# Redesigning a minibinder against a chromosome segregation ATPase-like protein

The target was a chromosome segregation ATPase-like protein from Aphanothecaceae.

Target sequence: MNWYLVSCRPNKRDLFLKQLDFEIDKNQLGDLFLEKISPSDAMYKDMVLLQISDLSSARIHLKKIEQFQKIEARALSERQVQQFLG

Starting binder: MELLEEFYERGREIVREAAEIEDKEERKRVGRERLDRLEAEIVEEMKREGAPEKYVDAVAILKSVFLRSYVEPSEKVEERLRQDFEALKRFIA

Folding the sequences together gives this model.
């Protein structure tokens, strides 16, 4: 499992997360989407970190979410994740 | 809850009507325009009545479900919408 950087439509991160939570609940995806982190720095206001067990499967579900823009294919290192946590 | 159910029933009618439009780009445009207008009407009423924010969020989620339901017509659209709405009601409970 790895951490990935996800971009949302401008000013729609909160709605993206609610839509994702609904998809996780509806399709029983707790083993696919393990953790979510919203960086507090305004520089990252439209970004979220997702811990994902399988990127290919996660892309299928993320593409259904209106507010989703992209997920970077390269996983974040532990150091990069800590930088977002501040 | 009554306003969320109203959004579901009226939104379902919009989905049915949009799905009958043969031109895909017009179908997408007309469906979104009508759903956006309905959302605005319902959300304004929710705010006037002091409804919890979770119901406004639920309308946005349900609109997203509607928006993807008529892009590629399916014979099981009505059943899927019903199942999704029941799941949404449980999600916000």
């Amino acid at each position: 499992m790895n951490w990935y950087l996800v971009s949302c439509r401008p000013n729609k991160r909160d709605l993206f997360l609610k839509q994702l939570d609904f998809e996780i609940d509806k399709n029983q995806l707790g083993d696919l989407f393990l953790e979510k982190i919203s960086p507090s720095d305004a520089m990252y206001k439209d970004m979220v970190l997702l811990q994902i067990s399988d990127l290919s499967s996660a892309r299928i579900h993320l593409k259904k979410i209106e507010q989703f823009q992209k997920i970077e294919a390269r996983a974040l290192s532990e150091r990069q994740v800590q930088q977002f946590l501040g | 809850m009554e306003l969320l159910e109203e959004f579901y029933e009226r939104g379902r009618e919009i989905v049915r009507e949009a799905a009958e439009i043969e031109d895909k780009e017009e179908r997408k445009r007309v469906g979104r325009e009508r759903l956006d207008r309905l959302e605005a009407e319902i959300v304004e009423e929710m705010k006037r009545e002091g409804a919890p924010e979770k119901y406004v969020d639920a309308v946005a989620i349900l609109k997203s479900v509607f928006l993807r339901s008529y892009v590629e017509p399916s014979e099981k659209v009505e059943e899927r919408l019903r199942q999704d709405f029941e799941a949404l009601k449980r999600f916000i409970a």

All structures and outcomes here were predicted by computer, and none was checked at the bench.

## Round 1: P52S, V65L and F91R

The binder's F91, on helix 4, lay against target D21, F22 and D25. Its V65, on helix 3, grazed F22, and loop residue P52 made no lasting contact. In this model, the three changes appeared to leave the binder far worse at binding, so the starting design remained the incumbent. No reliable complex emerged. Losing the ring beside F22 was a plausible cause, though not an isolated one.

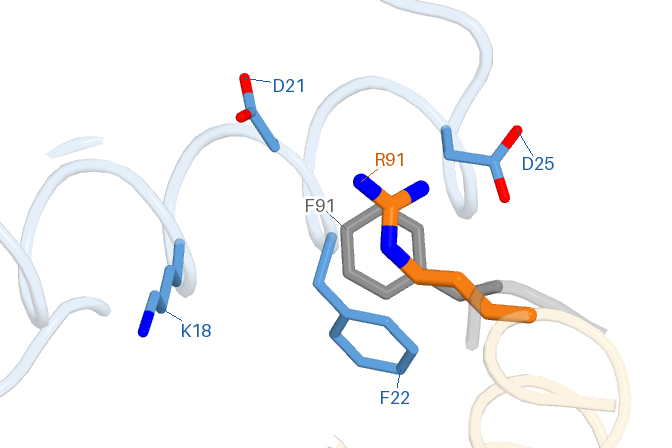
F91R near target K18, D21, F22 and D25, with the old side chain gray, the new one orange and target residues blue. Only one of the repeated predictions is pictured each time, with dashes for its possible hydrogen bonds; only those that persist from model to model count as bonds in the text.

## Round 2: S64Y and D84G

Binder S64, on helix 3, brushed target Q19, K64 and E66, while D84, on helix 4, formed a salt bridge with target K26. The variant was predicted to perform far worse than the incumbent and could not be placed with confidence. Tyrosine may have crowded the interface, while glycine removed a charge and may have loosened its helix.

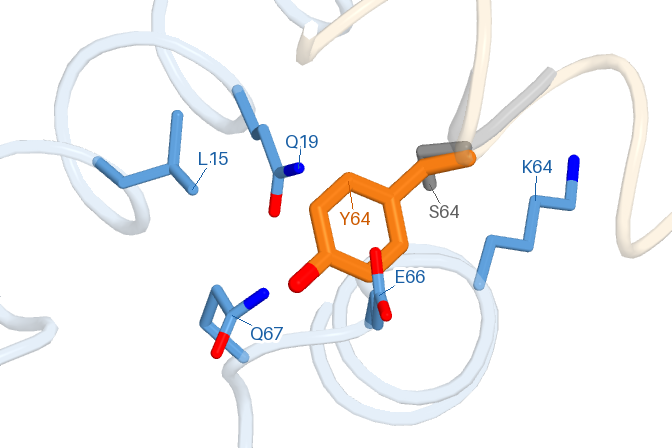
S64Y overlaid on the earlier pose, with target L15, Q19, K64, E66 and Q67.

## Round 3: E49R

E49, on the binder's helix 2, had no steady partner on the target. Per the model, binding after E49R moved neither up nor down, and the change was not kept. Arginine found no partner either, which probably explained why reversing the charge mattered so little.

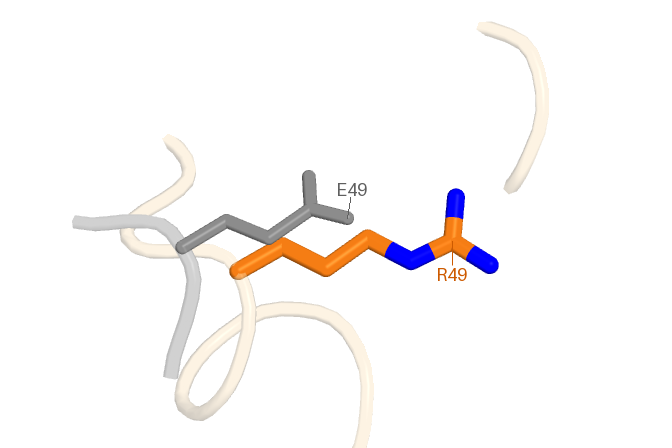
E49R, with no target residue near enough to draw.

## Round 4: F91W

This change enlarged the binder ring that rested on target D21, F22 and D25. According to the prediction, the F91W variant bound less well than the incumbent. Tryptophan held on to F22 and D25 but lost D21, suggesting that the larger ring fitted this stretch of target helix less neatly.

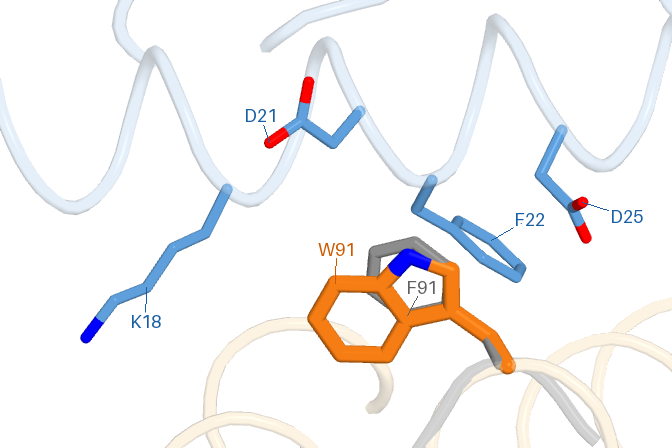
F91W beside target K18, D21, F22 and D25.

## Round 5: I61V and F91L

Binder I61, on helix 3, and F91 both leaned on target F22, with F91 also reaching D21 and D25. Computationally, the binder carrying both changes bound far less favorably than the incumbent. It had no convincing docked position, perhaps because trimming both side chains left F22 poorly covered.

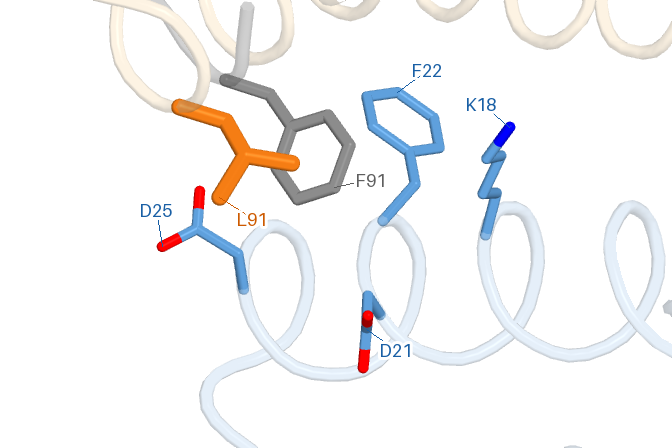
F91L with target K18, D21, F22 and D25.

## Round 6: D84S and F91L

Here the binder gave up both the aspartate paired with target K26 and the ring over target D21, F22 and D25. In this model, the pair appeared to weaken binding greatly. The complex was too uncertain to interpret, and either loss on helix 4 could have been responsible.

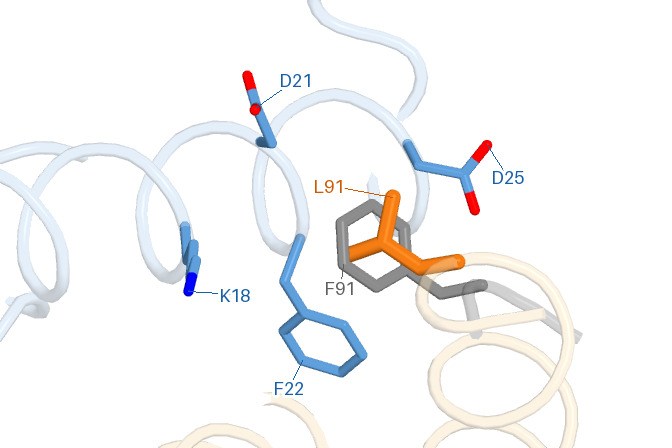
F91L among target K18, D21, F22 and D25.

## Round 7: A60P and D84A

Binder A60, on helix 3, sat against target L15, and D84 bridged to target K26. Against the target, the variant's predicted performance fell far below the incumbent's, with no dependable binding mode. Proline may have distorted helix 3, and alanine could not replace the salt bridge.

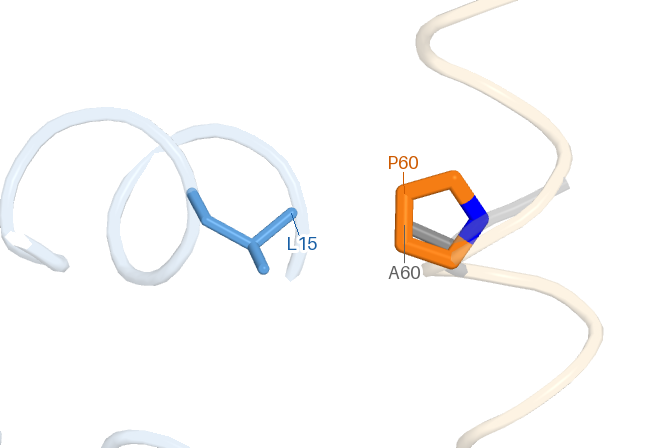
A60P overlaid on the earlier pose, with target L15.

## Round 8: R32K, A60Y and V65M

Binder R32, on helix 2, formed a salt bridge with target E66; A60 touched target L15, and V65 skimmed target F22. Per the model, binding after these changes moved downward. Y60 still met L15, M65 settled onto F22, and binder E53 gained a bridge to target K18. However, K32 let go of E66, and binder R68 lost its bridge to target E23. Those losses may have outweighed the gains.

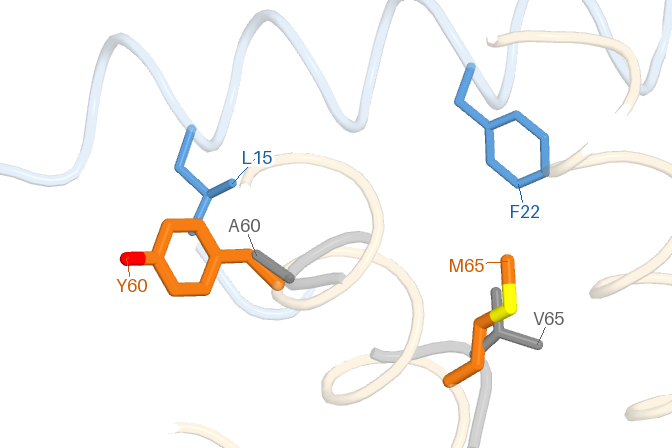
A60Y and V65M with target L15 and F22.

## Round 9: R32A and L67Y

Both binder positions faced target E66, R32 through its salt bridge and L67, on helix 3, only glancingly. According to the prediction, the variant bound worse than the incumbent. Y67 lay against E66 and binder S64 gained a hydrogen bond to target Q19, but A32 made no contact and binder R68 lost its bond to the backbone of target K64. Aromatic packing may have been a poor substitute for pairing the glutamate's charge.

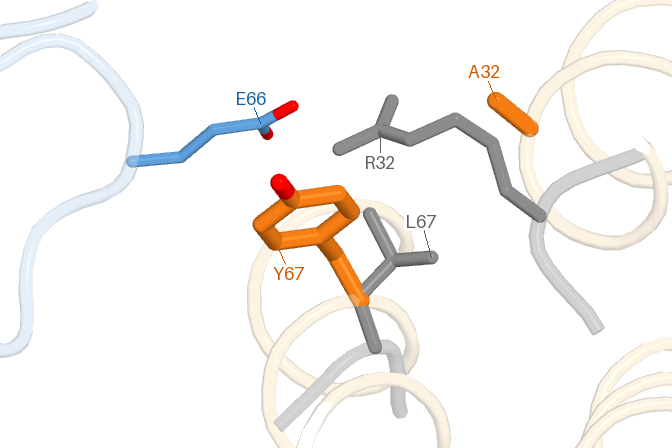
L67Y and R32A with target E66.

## Round 10: I61K and D84M

Binder I61 covered target F22, and D84 paired with target K26. Computationally, the variant bound very unfavorably compared with the incumbent, and its placement was unreliable. The chemistry was probably mismatched at both sites, with a charge facing the aromatic ring and a nonpolar chain facing the lysine.

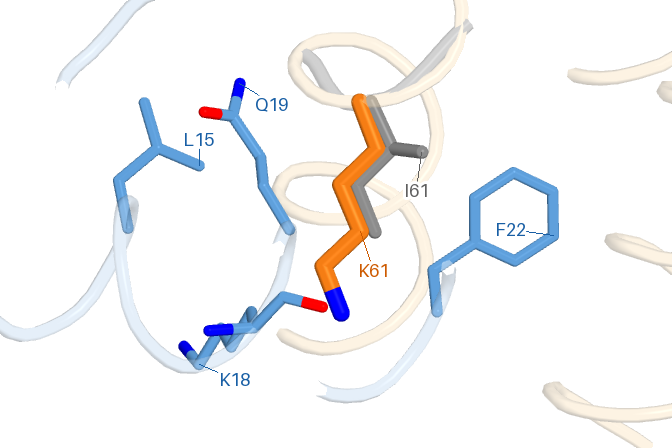
I61K overlaid on the earlier pose, with target L15, K18, Q19 and F22.

## Round 11: K28M, S74G and F91H

Binder K28, on helix 2, and S74, in a loop, had no steady target contacts, whereas F91 lay over target D21, F22 and D25. In this model, the changes appeared to leave the binder better at binding, and all three entered the new incumbent.

H91 preserved that packing and added a hydrogen bond to D25. Binder S64 gained hydrogen bonds to target Q19 and E66, while binder R68 lost its bridge to target E23 but escaped the like charge of target K26. A compact polar ring plausibly suited this partly aromatic, partly acidic patch, although histidine's share of the gain was not isolated.

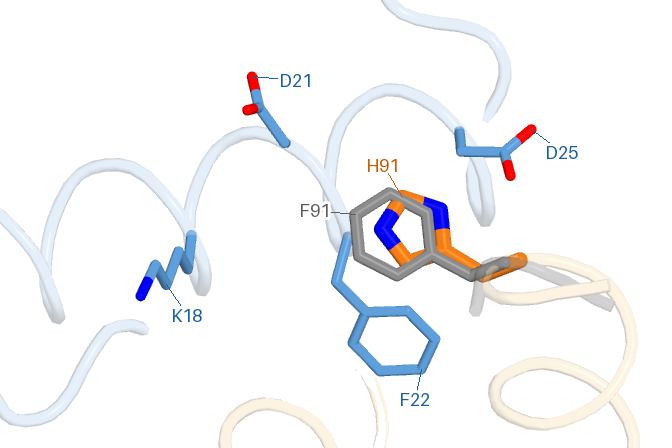
F91H beside target K18, D21, F22 and D25.

## Round 12: V77D

V77 sat in a binder loop without a lasting target contact. The V77D variant was predicted to outperform the incumbent and replaced it. D77 did not engage the target either, but binder I61 now reached target Q19, V65 closed onto target F22, and S64 traded its earlier hydrogen bonds for one to the backbone of target E66. The effect seemed indirect, perhaps a reseating of helix 3.

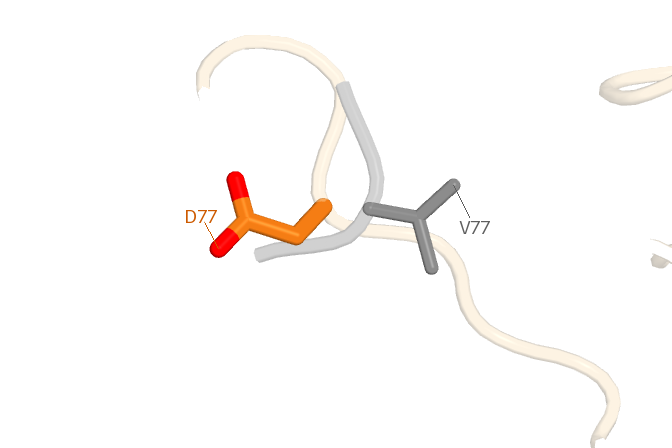
V77D, with the old binder overlaid on the new pose and no target residue near enough to draw.

## Round 13: L88H

Binder L88, on helix 4, pressed against target F22. Per the model, binding after L88H moved sharply downward. Histidine still touched F22, but binder A87 no longer did, and binder R68 lost a hydrogen bond to the backbone of target K63. New contacts from helix 3 to target L15 and Q19 did not compensate. Unlike position 91, this site apparently needed a nonpolar side chain.

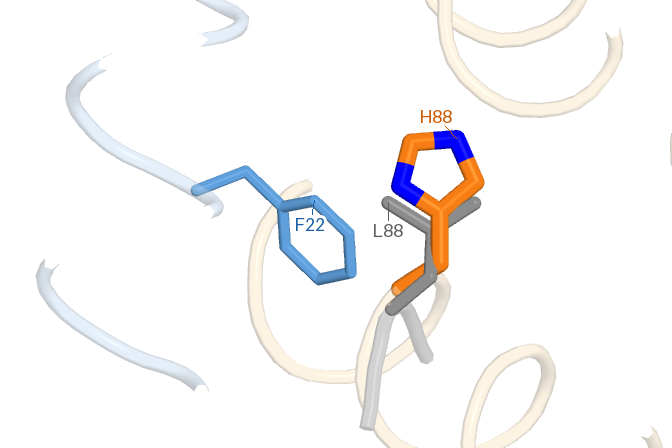
L88H with target F22.

## Round 14: E53D, K63R and A87T

On the binder's helix 3, E53 had no steady partner and K63 only brushed target E66; on helix 4, A87 nestled against target F22 and K26. According to the prediction, the variant bound more weakly than the incumbent. Yet R63 gained a salt bridge to E66, T87 kept alanine's neighbors, and D53 stayed unengaged. The contacts did not explain the decline.

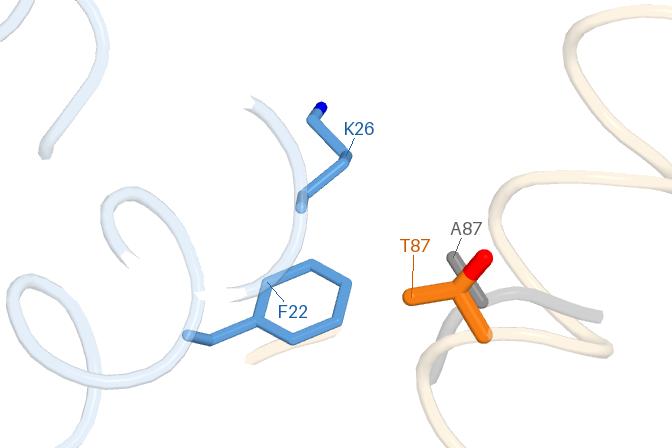
A87T with target F22 and K26.

## Round 15: S69A and L88Q

Binder S69, on helix 3, lightly touched target K64, and L88 rested on target F22. Computationally, the binder carrying these changes bound far less favorably than the incumbent and gave no trustworthy complex. Given the L88H result, I suspected the polar glutamine, though S69A could not be excluded.

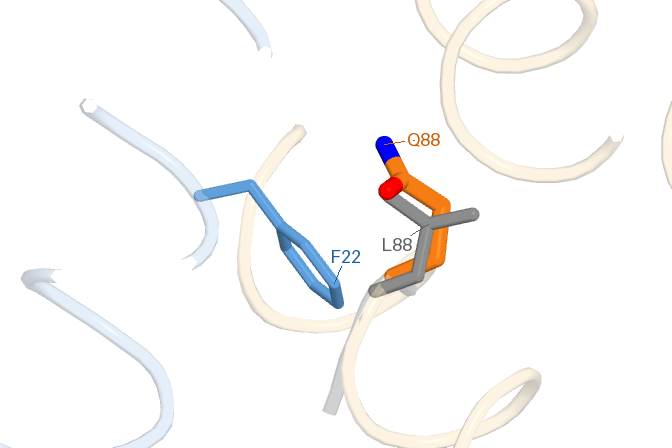
L88Q with target F22.

## Round 16: I61Q, L67Y and D84E

Binder I61 by now spanned target K18, Q19 and F22, while L67 grazed target E66 and D84 paired with target K26. In this model, the combination appeared to leave binding much poorer, with no well-defined pose. Keeping the negative charge at 84 was not enough. Glutamate's extra length or the polar residue at 61 may have hurt, and L67Y could have contributed.

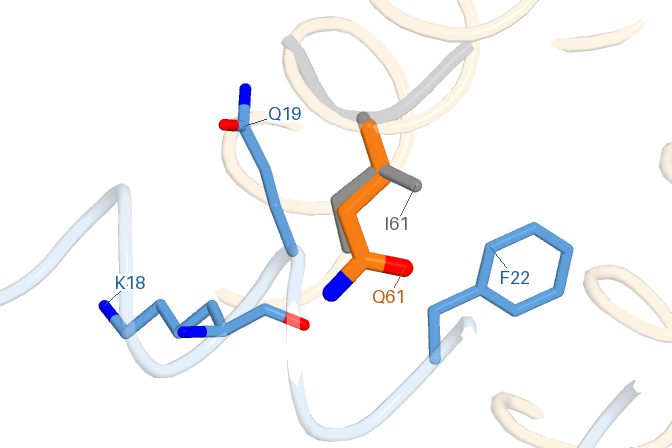
I61Q overlaid on the earlier pose, with target K18, Q19 and F22.

## Round 17: R68Q and D84V

Binder R68, on helix 3, lay along target K64 and E66 and hydrogen-bonded to the backbone of target K63; binder D84 held target K26. The variant was predicted to perform far worse than the incumbent. Q68 only skimmed K64 and E66, and V84 met target F22 instead of K26. Binder S64 rearranged its bonds, and I61 and V65 lost some packing. Removing both charges probably loosened the grip of both helices.

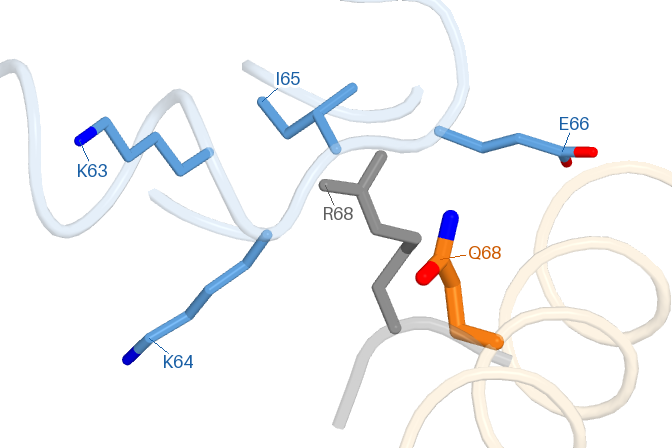
R68Q with target K63, K64, I65 and E66.

## Round 18: D84P and L88T

These changes on the binder's helix 4 replaced the partners of target K26 and F22, respectively. Per the model, binding dropped steeply, and no credible arrangement remained. Proline removed the charge and may have bent the helix, while threonine offered F22 less nonpolar surface.

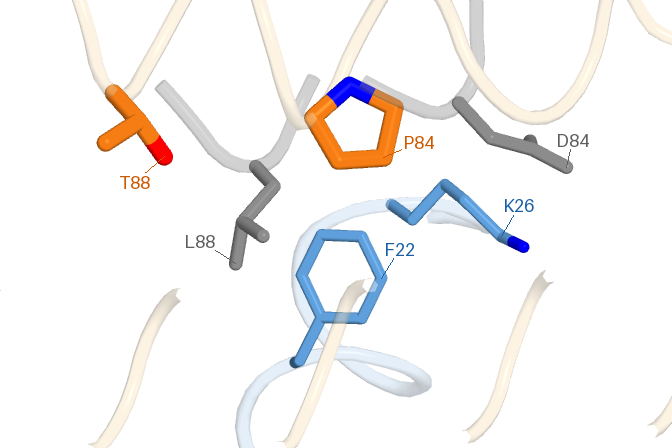
D84P and L88T overlaid on the earlier pose, with target F22 and K26.

## Round 19: E49R and R68K

Binder E49 still had no target partner, while R68 contacted target K64, E66 and the backbone of K63. According to the prediction, the variant bound better than the incumbent, and both changes were kept.

R49 remained unengaged. K68 retained the packing without the backbone bond, and the binder's own K63 gained a salt bridge to target E66. Since E49R alone had been neutral in the starting design, R68K was the likelier contributor, perhaps by making room around E66 while staying positive.

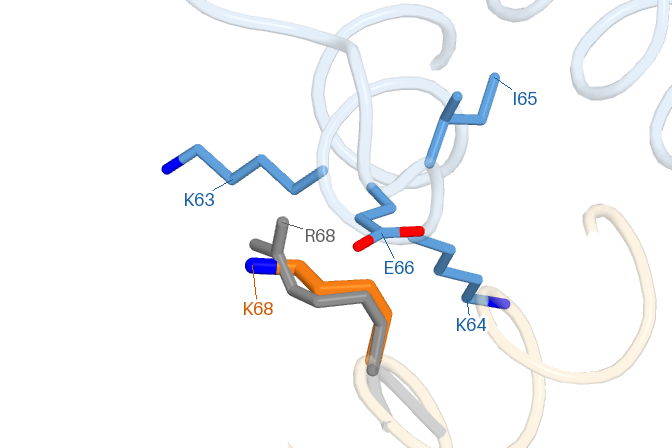
R68K with target K63, K64, I65 and E66.

## The design with K28M, E49R, R68K, S74G, V77D and F91H

The round 19 design was the best overall, with a confidently modelled interface and far better predicted binding than the start.

Final binder: MELLEEFYERGREIVREAAEIEDKEERMRVGRERLDRLEAEIVEEMKRRGAPEKYVDAVAILKSVFLKSYVEPGEKDEERLRQDFEALKRHIA

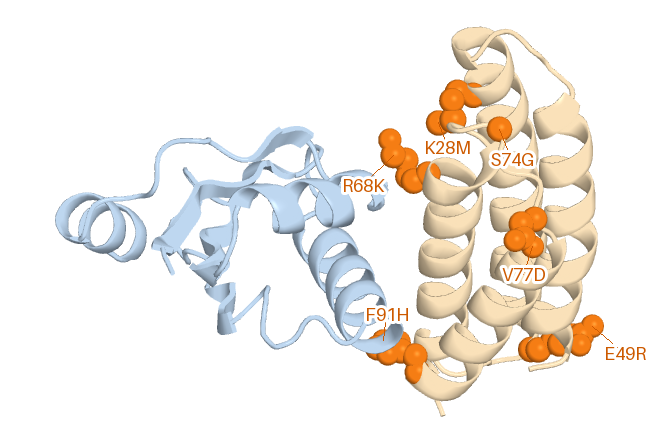
The whole final complex, with the target pale blue, the binder pale orange and side chains that differ from the start as orange spheres.

## What this target wants from a binder

The predictions favored a nonpolar cradle for target F22, built from binder I61, V65, A87 and L88, with A60 against target L15. At its rim, position 91 did best with a compact ring, ending as a histidine that hydrogen-bonded to target D25.

Around that core, the favored design matched the target's charges: binder D57 and D84 met target K18 and K26, and binder R32 and K63 met target E66. A small S64 bonded to that glutamate's backbone, and a positive K68 lay alongside.

The predictions argued against polar residues at binder position 88 and tryptophan at 91. Every variant that replaced R32, A60, I61 or D84 also fared worse, though always with other changes present, as did those with proline in an interface helix. An added salt bridge did not guarantee better predicted binding, whereas a loop change with no target contact, V77D, improved it.